# Side-Chain Recognition Between a Nanobody and Prephenate Dehydrogenase

The target is prephenate dehydrogenase from Oceanospirillales, possibly one domain of it: MSEMTEAGISQATRQAVVDKLTDNMKQLYPLAQRADEELEMLKKQNKGKFSAIFQTGSPFAAESDRFLPYMVEAANELTALLKIDDEDFKPQLQELMQKIQLLHQVLQKFHAVTDEEAAQASSN

The starting binder is a nanobody, numbered sequentially along the chain shown: EVQLVESGGGLVQAGESLRLSCAASGSEVFVQLMGWYRQPPGKQREGVAAITFPLMEFYAESVKGRFAISKANAKNTVYLQMNSLRPEDTAVYYCKVLINNHYYWGQGTQVTVSS

Backbone model:
């Protein structure tokens, strides 16, 4: 099989996709970092119960009660896209995008709940 | 047991530069992410910069364009180059590393920026 003579999976195309997803992850990172700091404080105060953010059966291989381990898994897979075989590129990209979308969704929900709880504690 | 060695803090004047160093040693495990946090006087600890292995870099908005995190040639060692320092950058700076999905904290190094 020829190595990348097709315009749709060129190295330039791979780099452009990786760059766009990298920008997305850079926007996501401060949300994940802030969430992990909040979780670390709650754990030190013995407040709440902690289980893995994503359960067995999710697309993630990591199991952690913090968000950044999942971000690292996604970051490593993102850089691997530059070296993956053509046949595997689109399926792997789709799986990675699913992981990034899941992180967005759960982090948005986490911060909405946490911000709501903080507003209630500070009022009255 | 994981050990973190931080160095490079000190007292400087506004506009000057400092470079912090953090090296992780002890257990021979894969470092997933190394980062810097800071705690200004009387304030909550906040994230500053982080780098994944292989090389995705993240920055807090307040330091973008002034600070740069980089991987050193030495194993499991990162630098934080801090340029154009301001009095509000005064804080204890902590290295934090993610190894085998667990976090480890350094002891902190003081950075003081006088006006």

Structures and outcomes alike are computed, not measured: the effect of each replacement is inferred from how a structure prediction model judges the interface.

## CDR2 and CDR3 at Tyr29 and Pro69

The first round pairs Phe58→Leu in CDR2 with Asn101→Lys in CDR3. In the starting design, Phe58 lies against the target's Lys26 and Tyr29, while Asn101 rests on its Pro69. Together the replacements are predicted to be strongly deleterious, and the starting design remains the incumbent. The model no longer places the complex reliably, so no new contacts can be read. A likely factor is that leucine lacks the aromatic ring that phenylalanine offers to Tyr29, though the lysine may share the blame.

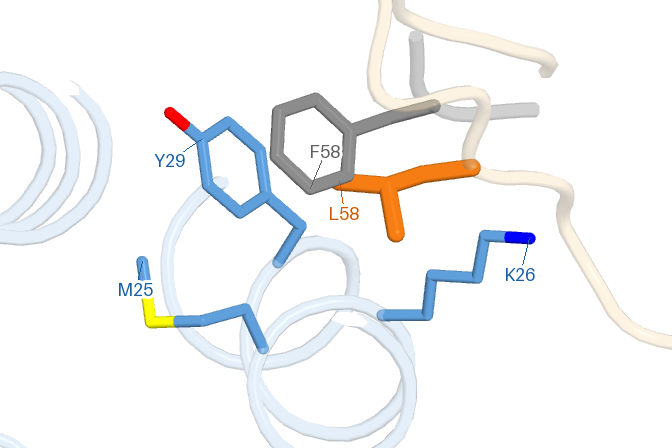
Phe58→Leu near the target's Met25, Lys26 and Tyr29, with the old side chain gray, the new one orange and the target blue. Here and below, any dashes link polar atoms that lie close in one sampled model; a bond that most other predictions lack is treated as absent in the text.

Phe58→Leu returns in the next round, now with Tyr103→Arg in CDR3. Tyr103 hydrogen-bonds to the target's Asp36 and lies over Arg66 and Leu68. Predicted affinity decreases sharply, and the incumbent stands. Again the pose is too uncertain to yield contacts. Arginine would bring positive charge close to the target's Arg66, a plausible source of repulsion, but this pair cannot separate that effect from the loss at position 58.

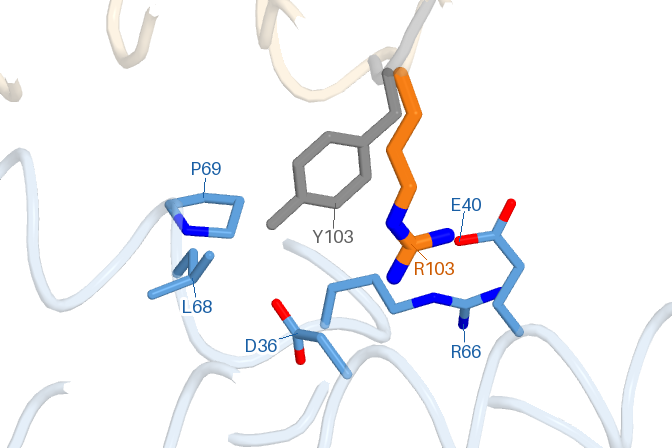
Tyr103→Arg, laid onto the earlier design's pose, near the target's Asp36, Glu40, Arg66, Leu68 and Pro69.

A broader round combines Leu33→Trp in CDR1, Thr52→Leu and Phe58→Trp in CDR2, and Leu98→Thr in CDR3. Leu33 sits on the target's Val72, Thr52 only grazes Val72 and Ala75, Phe58 covers Lys26 and Tyr29, and Leu98 meets Pro69. The set is expected to reduce affinity greatly, so nothing is carried forward. With no dependable pose, the cause stays open; one candidate is threonine 98, which is smaller and more polar than the leucine that met Pro69.

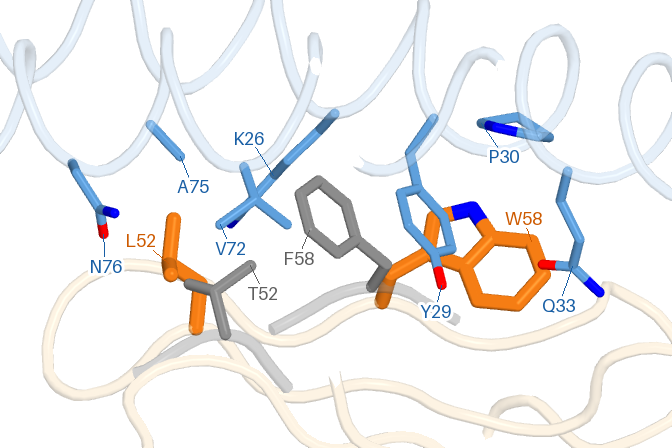
Phe58→Trp and Thr52→Leu near target residues including Lys26, Tyr29, Val72 and Ala75.

## The CDR2 tip at Asn76

Two CDR2 residues with only marginal contacts change next: Phe53→Asn and Glu57→Thr. Phe53 grazes the target's Asn76, and Glu57 grazes Lys26. Predicted affinity increases, and this pair becomes the incumbent. The backbone of Asn53 now hydrogen-bonds to Asn76, while Thr57 still only brushes Lys26. Elsewhere, Leu33 loosens its hold on Val72, and the binder's Arg45 is no longer close to the like-charged Lys44. A small polar residue probably suits the polar Asn76 better than a large hydrophobic ring, although the two replacements are not tested apart.

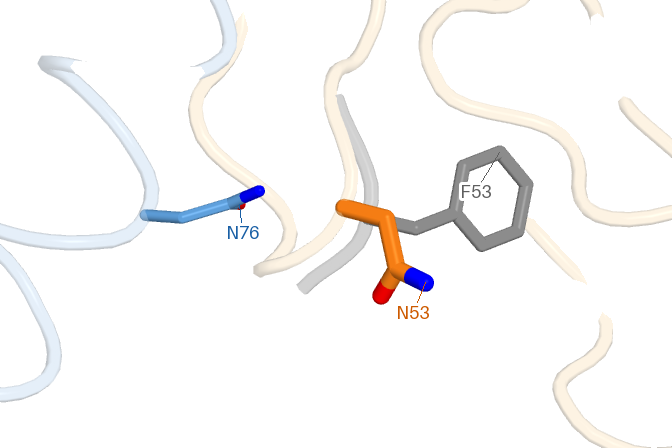
Phe53→Asn beside the target's Asn76.

The following round spans all three loops: Leu33→Arg, Pro54→Trp, Phe58→Ile and Asn101→Asp. In the incumbent, Leu33 lightly touches the target's Tyr29, Leu68 and Val72; Pro54 sits on Asn76 and Thr79; Phe58 holds Lys26 and Tyr29; Asn101 rests on Pro69. The combination is predicted to be highly deleterious, and the incumbent is kept. The interface cannot be placed with confidence. Arginine 33 may contribute by setting a charge against the hydrophobic Leu68 and Val72, but four simultaneous changes leave the damage unassigned.

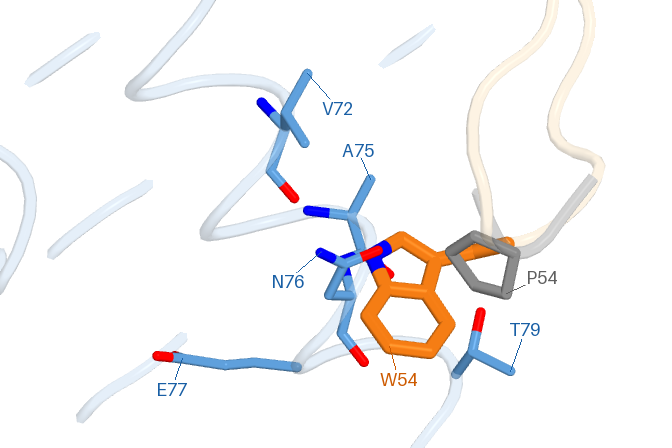
Pro54→Trp, laid onto the earlier design's pose, near target residues including Asn76 and Thr79.

## Position 56 and the neighboring loops

Met56→Glu in CDR2 and Leu98→Phe in CDR3 come next. Met56 contacts the target's Thr22, Met25, Ala75 and Leu78, a mostly hydrophobic set, while Leu98 sits on Pro69. A large fall in affinity is predicted, and the incumbent holds its place. No trustworthy pose remains to show new contacts. Glutamate's charge is likely to be poorly accommodated beside Met25, Ala75 and Leu78; the part played by phenylalanine 98 is unknown.

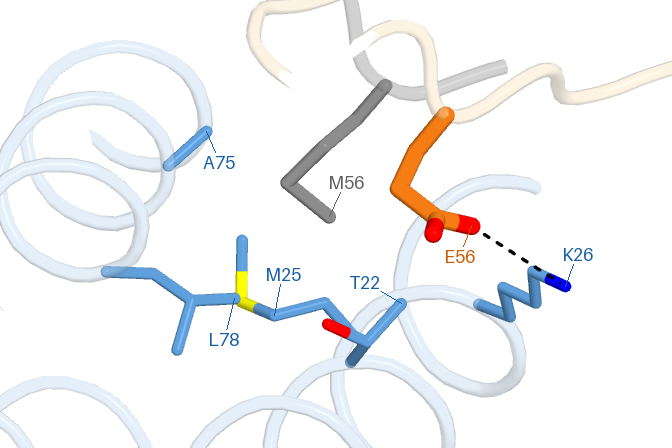
Met56→Glu near the target's Thr22, Met25, Lys26, Ala75 and Leu78.

Four replacements follow: Glu28→Thr and Val29→Ser in CDR1, Leu55→Glu in CDR2, and Tyr103→Ala in CDR3. The first three old residues have no steady contact with the target. Tyr103 does, hydrogen-bonding to Asp36 and packing around Asp36, Arg66 and Leu68. As a group they are predicted to be neutral, and the incumbent is retained. Alanine 103 gives up all of the tyrosine's contacts, while Leu33 regains Val72. The tyrosine's contacts therefore seem to contribute little overall, unless another change in the set offsets their loss.

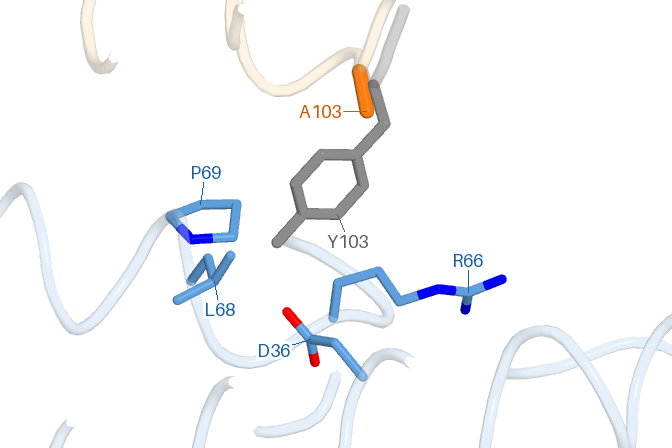
Tyr103→Ala near the target's Asp36, Arg66, Leu68 and Pro69.

## The CDR2 face at Tyr29, Pro30 and Val72

Thr52→Ile and Phe58→Tyr now alter two CDR2 positions. Thr52 barely reaches the target's Val72 and Ala75, and Phe58 lies on Lys26 and Tyr29. The pair is expected to enhance affinity greatly and becomes the incumbent. Ile52 packs firmly on Val72 and Ala75, while Tyr58 covers Tyr29 and Pro30. Leu33 also settles on Val72, Tyr37 hydrogen-bonds to Glu37, and the side chain of Asn53 hydrogen-bonds to the backbone of Ala75. Isoleucine's larger hydrophobic surface plausibly suits Val72 and Ala75, but the gain belongs to the pair.

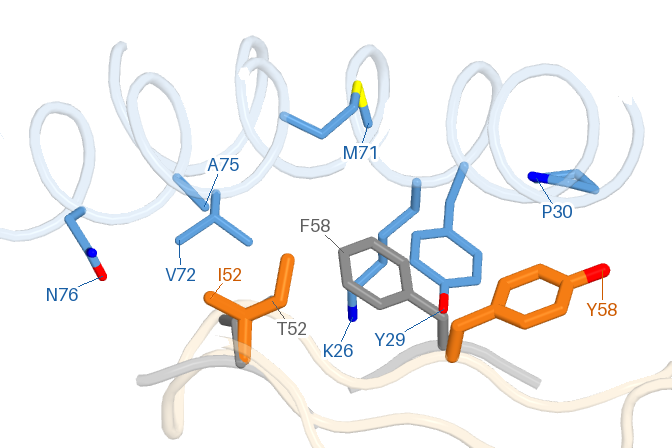
Phe58→Tyr and Thr52→Ile near target residues including Tyr29, Pro30, Val72 and Ala75.

Next come Leu55→Phe, Tyr58→Asn, Asn101→Tyr and Tyr103→Met. Leu55 touches the target's Thr79, Tyr58 covers Tyr29 and Pro30, Asn101 meets Pro69, and Tyr103 engages Asp36, Arg66 and Leu68. Predicted affinity drops steeply, leaving the incumbent unchanged. Phe55 keeps Thr79, and Tyr101 adds Ala62 to Pro69, but Met103 retains only Leu68. Asn58 hydrogen-bonds through its side chain to the backbone of Lys26 and still meets Tyr29, yet loses Pro30. Gln32 also releases Val72, and Tyr37 releases Glu37. The loss of an aromatic ring at position 58 may weigh more than the new hydrogen bond.

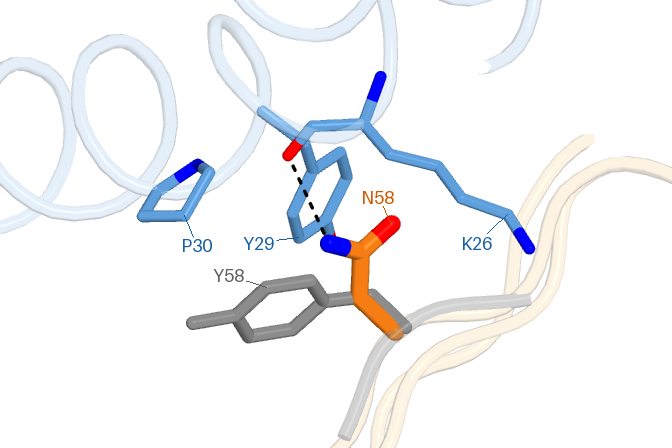
Tyr58→Asn near the target's Lys26, Tyr29 and Pro30.

Another round brings Ala50→Trp, Asn53→Thr and Tyr58→Trp in CDR2, with Asn101→Met in CDR3. Ala50 lies on the target's Tyr29; Asn53 hydrogen-bonds to Asn76, Thr79 and the backbone of Ala75; Tyr58 and Asn101 hold their usual places on Tyr29, Pro30 and Pro69. The result is predicted to be strongly deleterious, and the incumbent goes on. Trp50 actually gains a hydrogen bond to Tyr29 and contact with Gln33, and Trp58 keeps both of its partners. Thr53, however, merely grazes its former partners, and Met101 moves from Pro69 to Ala62. Tyr37, Leu55 and Tyr103 each lose a contact as well. The missing hydrogen bonds of Asn53 offer one likely explanation, though not an isolated one.

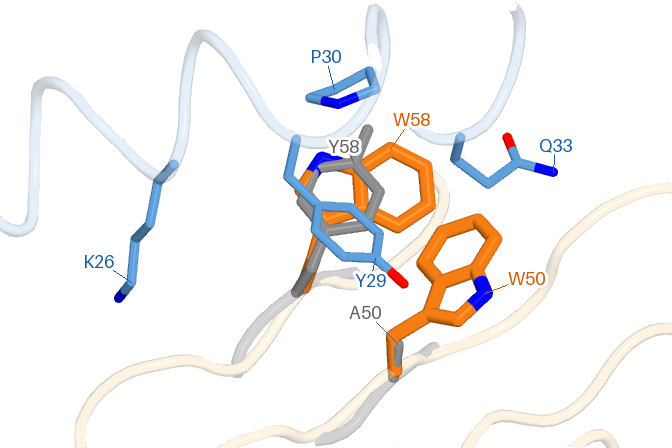
Tyr58→Trp and Ala50→Trp near the target's Lys26, Tyr29, Pro30 and Gln33.

## CDR1 at Leu68 and Val72

Leu33→Trp and Asn101→Met are tested together. Leu33 nestles against the target's Tyr29, Leu68 and Val72, and Asn101 against Pro69. Predicted affinity decreases, though less drastically than in the round before, and the incumbent remains. Trp33 gains a hydrogen bond to Tyr29 and keeps Leu68 but loses Val72; Met101 keeps Pro69. Framework Tyr37 also drops its packing on Gln33 and Glu37. Tryptophan's bulk may disturb this neighborhood, a cost its hydrogen bond does not repay.

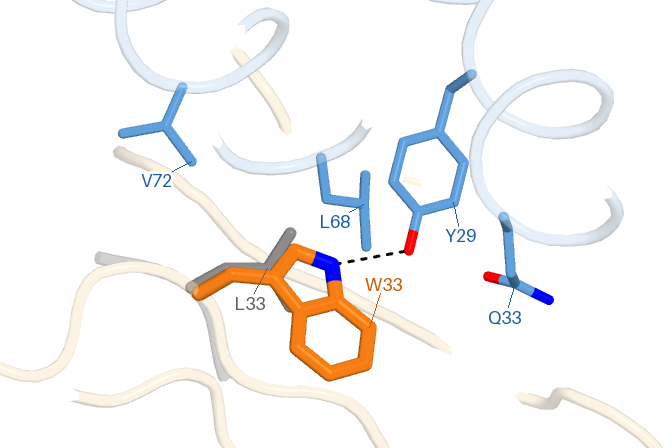
Leu33→Trp near the target's Tyr29, Gln33, Leu68 and Val72.

The next set is Leu33→Met, Tyr58→Lys, Asn101→Lys and Tyr103→Glu. The old residues contact, in order, Tyr29, Leu68 and Val72; Tyr29 and Pro30; Pro69; and Asp36, Arg66 and Leu68, all on the target. Affinity is expected to fall heavily, and none of the four is adopted. The model finds no pose it can support. Lysine 58 would place a positive charge near the target's Lys26, a probable penalty, but the other three replacements confound the reading.

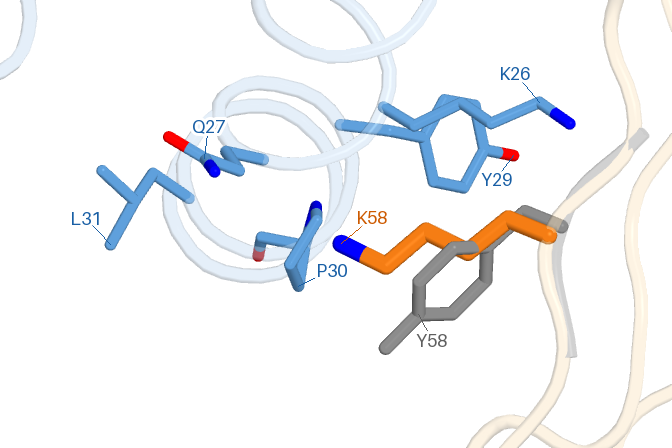
Tyr58→Lys, laid onto the earlier design's pose, near target residues including Lys26, Tyr29 and Pro30.

## Met25, Ala75 and the CDR2 center

Leu55→Asp and Met56→Phe in CDR2 join Asn100→Lys and Tyr103→Ala in CDR3. Leu55 packs on the target's Thr79, Met56 on Met25, Lys26 and Ala75; Asn100 has no steady contact, and Tyr103 engages Asp36, Arg66 and Leu68. The set is predicted to be beneficial and becomes the incumbent. Phe56 now reaches Thr22, Met25, Lys26, Tyr29 and Ala75, while Asp55 only skims Thr22 and Thr79. Lys100 and Ala103 touch nothing steadily. Arg45 forms a salt bridge with Glu37, the backbone of Thr57 hydrogen-bonds to Lys26, and Leu98 adds Leu68, although Tyr37 loses its hydrogen bond to Glu37. The broad aromatic surface of Phe56 is a reasonable contributor, but credit stays with the group.

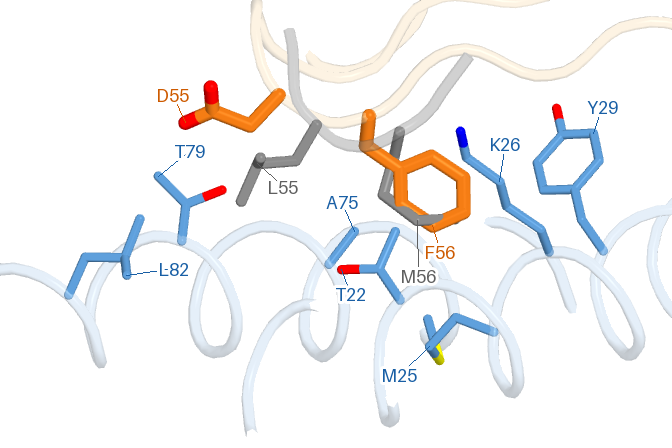
Met56→Phe and Leu55→Asp near target residues including Thr22, Met25, Lys26, Tyr29 and Ala75.

Val29→Ala and Phe30→Glu in CDR1 are then combined with Tyr58→Phe in CDR2 and His102→Gly in CDR3. Only Tyr58 has steady target contacts, on Tyr29 and Pro30. The group is predicted to be deleterious, so the incumbent persists. Phe58 returns to Lys26 and Tyr29, leaving Pro30. Phe56 trades Lys26 for Leu78, Thr57 loses its backbone hydrogen bond to Lys26, and Asn101 leaves Pro69. Removing the tyrosine's polar hydroxyl may matter, but the other changes could also shift the loops.

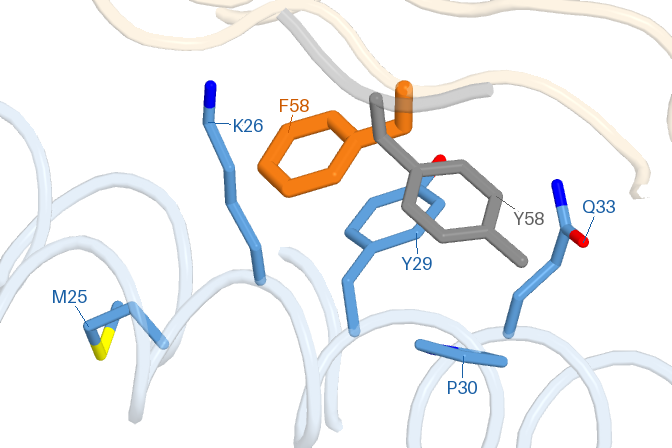
Tyr58→Phe near the target's Met25, Lys26, Tyr29, Pro30 and Gln33.

Four CDR2 positions change at once: Ala50→Ile, Ile52→Ser, Asn53→Trp and Phe56→Tyr. Ala50 touches the target's Tyr29, Ile52 packs on Val72 and Ala75, Asn53 hydrogen-bonds to Asn76 and Thr79, and Phe56 covers the Met25 and Ala75 region. Predicted affinity collapses, and the incumbent survives intact. The pose is unreliable. Serine 52 probably forfeits hydrophobic contact with Val72 and Ala75, one possible loss among four.

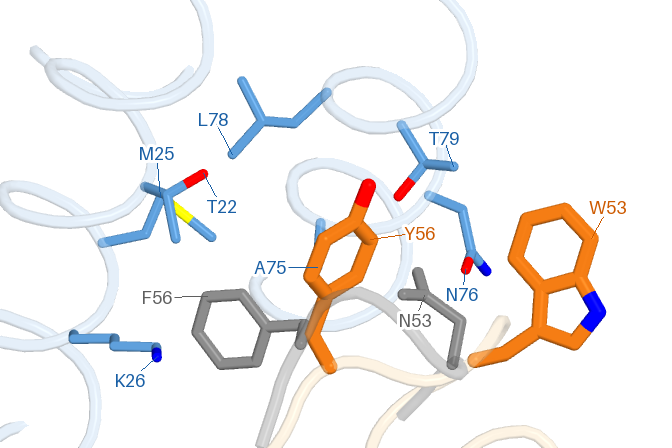
Phe56→Tyr and Asn53→Trp, laid onto the earlier design's pose, near target residues including Met25, Ala75, Asn76 and Thr79.

A narrower round makes Asp55→Glu and Phe56→Asp. Asp55 skims the target's Thr22 and Thr79, whereas Phe56 packs on Thr22, Met25, Lys26, Tyr29 and Ala75. This pair is expected to reduce affinity severely, and the incumbent is preserved. No settled interface is predicted. Aspartate 56 replaces a large hydrophobic ring with a small charged group, a likely mismatch for Met25 and Ala75.

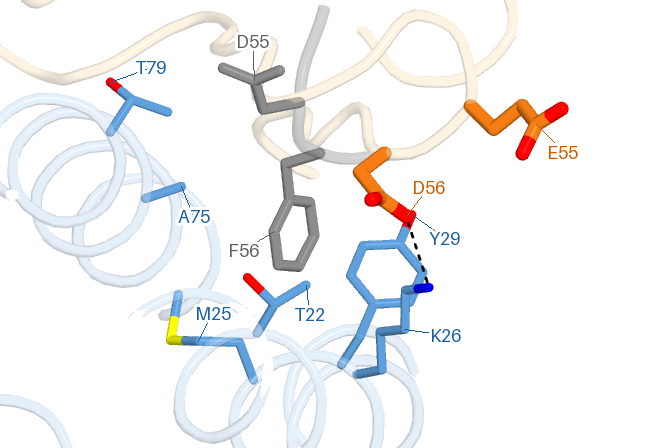
Phe56→Asp and Asp55→Glu near the target's Thr22, Met25, Lys26, Tyr29, Ala75 and Thr79.

## Position 56 with Leu98

Phe56→Tyr reappears, this time with Leu98→Val in CDR3. Phe56 retains its broad contact around the target's Met25 and Ala75, and Leu98 sits on Leu68 and Pro69. The pair is predicted to be markedly deleterious; the incumbent does not change. Once more the model cannot settle on a pose. Tyrosine's added hydroxyl may be unwelcome near hydrophobic side chains, while valine offers less surface than leucine; the pair does not say which matters more.

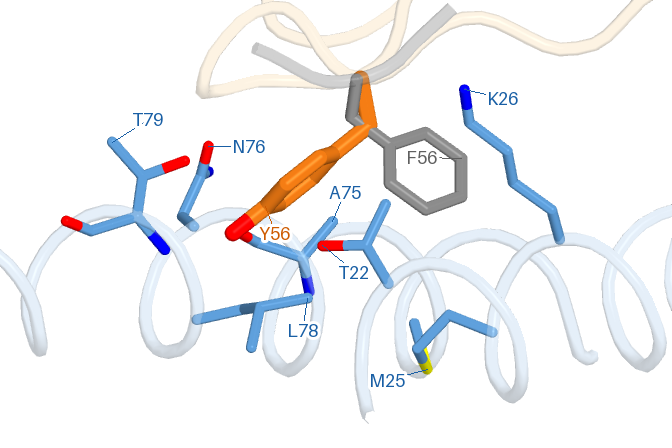
Phe56→Tyr, laid onto the earlier design's pose, near target residues including Thr22, Met25, Ala75 and Leu78.

## CDR1 and CDR3 around Pro69

Leu33→Ser is paired with Asn101→Gln. Leu33 packs on the target's Tyr29 and Val72, and Asn101 on Pro69. Predicted affinity decreases, and the incumbent is not displaced. Ser33 merely skims Leu68 and Val72. Gln101 keeps Pro69, adds Ala62 and hydrogen-bonds through its side chain to the backbone of Glu63. Leu98 gains Val72, but Gln32 loses it and Tyr37 leaves Glu37. The small, polar serine likely gives up useful hydrophobic contact that the additions around Gln101 do not offset.

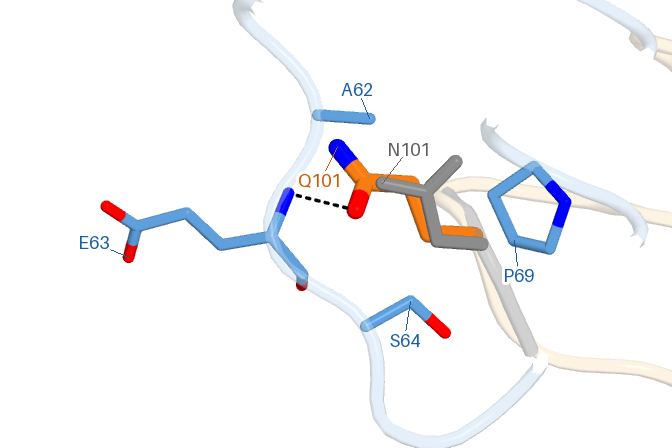
Asn101→Gln near the target's Ala62, Glu63, Ser64 and Pro69.

Leu33→Ala, Phe56→Ile, Tyr58→Phe and Leu98→Ile alter four contact positions together. Their old side chains cover, respectively, the target's Tyr29 and Val72; Thr22, Met25, Lys26, Tyr29 and Ala75; Tyr29 and Pro30; and Leu68 and Pro69. A large loss of affinity is predicted, and the incumbent is unchanged. The complex has no dependable placement. Alanine 33 and isoleucine 56 both offer less surface than the residues they replace, which may weaken the packing, but the individual costs remain unknown.

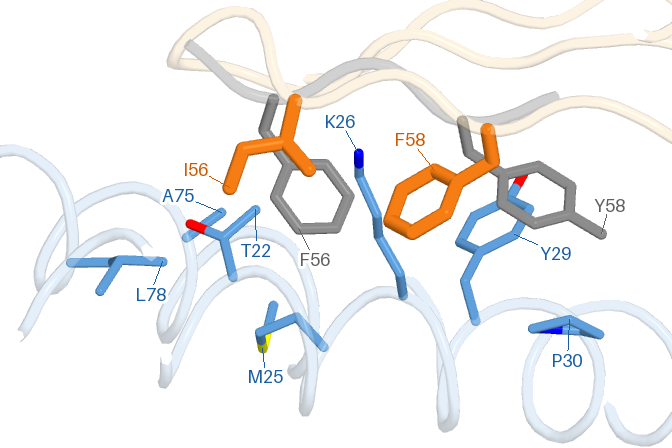
Phe56→Ile and Tyr58→Phe near target residues including Met25, Lys26, Tyr29, Pro30 and Ala75.

## The whole interface

The overall best is the design that gained Asp55, Phe56, Lys100 and Ala103, on top of Asn53, Thr57, Ile52 and Tyr58. It is predicted to bind far better than the starting design, with a confidently modelled interface: EVQLVESGGGLVQAGESLRLSCAASGSEVFVQLMGWYRQPPGKQREGVAAIINPDFTYYAESVKGRFAISKANAKNTVYLQMNSLRPEDTAVYYCKVLIKNHAYWGQGTQVTVSS

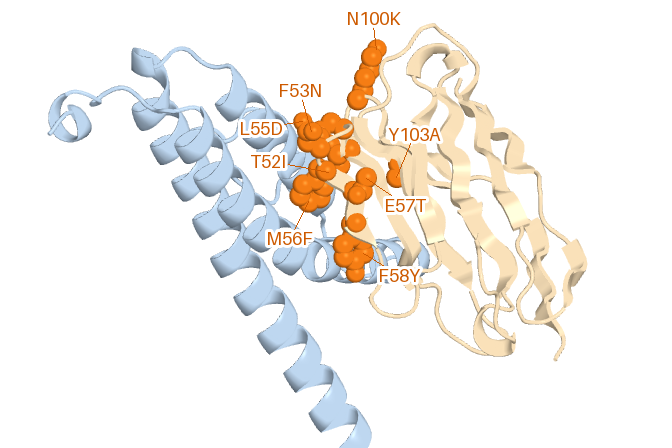
The whole final complex, with the target pale blue, the binder pale orange and side chains that differ from the start shown as orange spheres.

## What this target wants from a binder

The predictions favor a mostly hydrophobic CDR2 face with polar contacts at its edge. Position 56 wants a large hydrophobic side chain: phenylalanine is in the best design, and methionine serves earlier ones. Sets placing tyrosine, isoleucine or an acid there all fare much worse. Position 58 favors tyrosine, over the target's Tyr29 and Pro30; keeping an aromatic ring is not enough, since sets with tryptophan or a return to phenylalanine also lose. Isoleucine suits position 52, beside Val72 and Ala75, and asparagine suits position 53, near Asn76 and Thr79.

Leucine is the safest choice at positions 33 and 98, which meet Tyr29 and Val72, and Leu68 and Pro69. Asparagine is likewise best kept at 101, on Pro69, because every set that replaces it is predicted to lose, even when new contacts form. These cautions remain provisional, as each of these positions was changed only alongside others.

Position 103 is more tolerant: alanine appears in a neutral set and in the best design, so the tyrosine's contacts look dispensable. Above all, the predictions advise against putting charge at position 56 and against judging a replacement by its new contacts alone.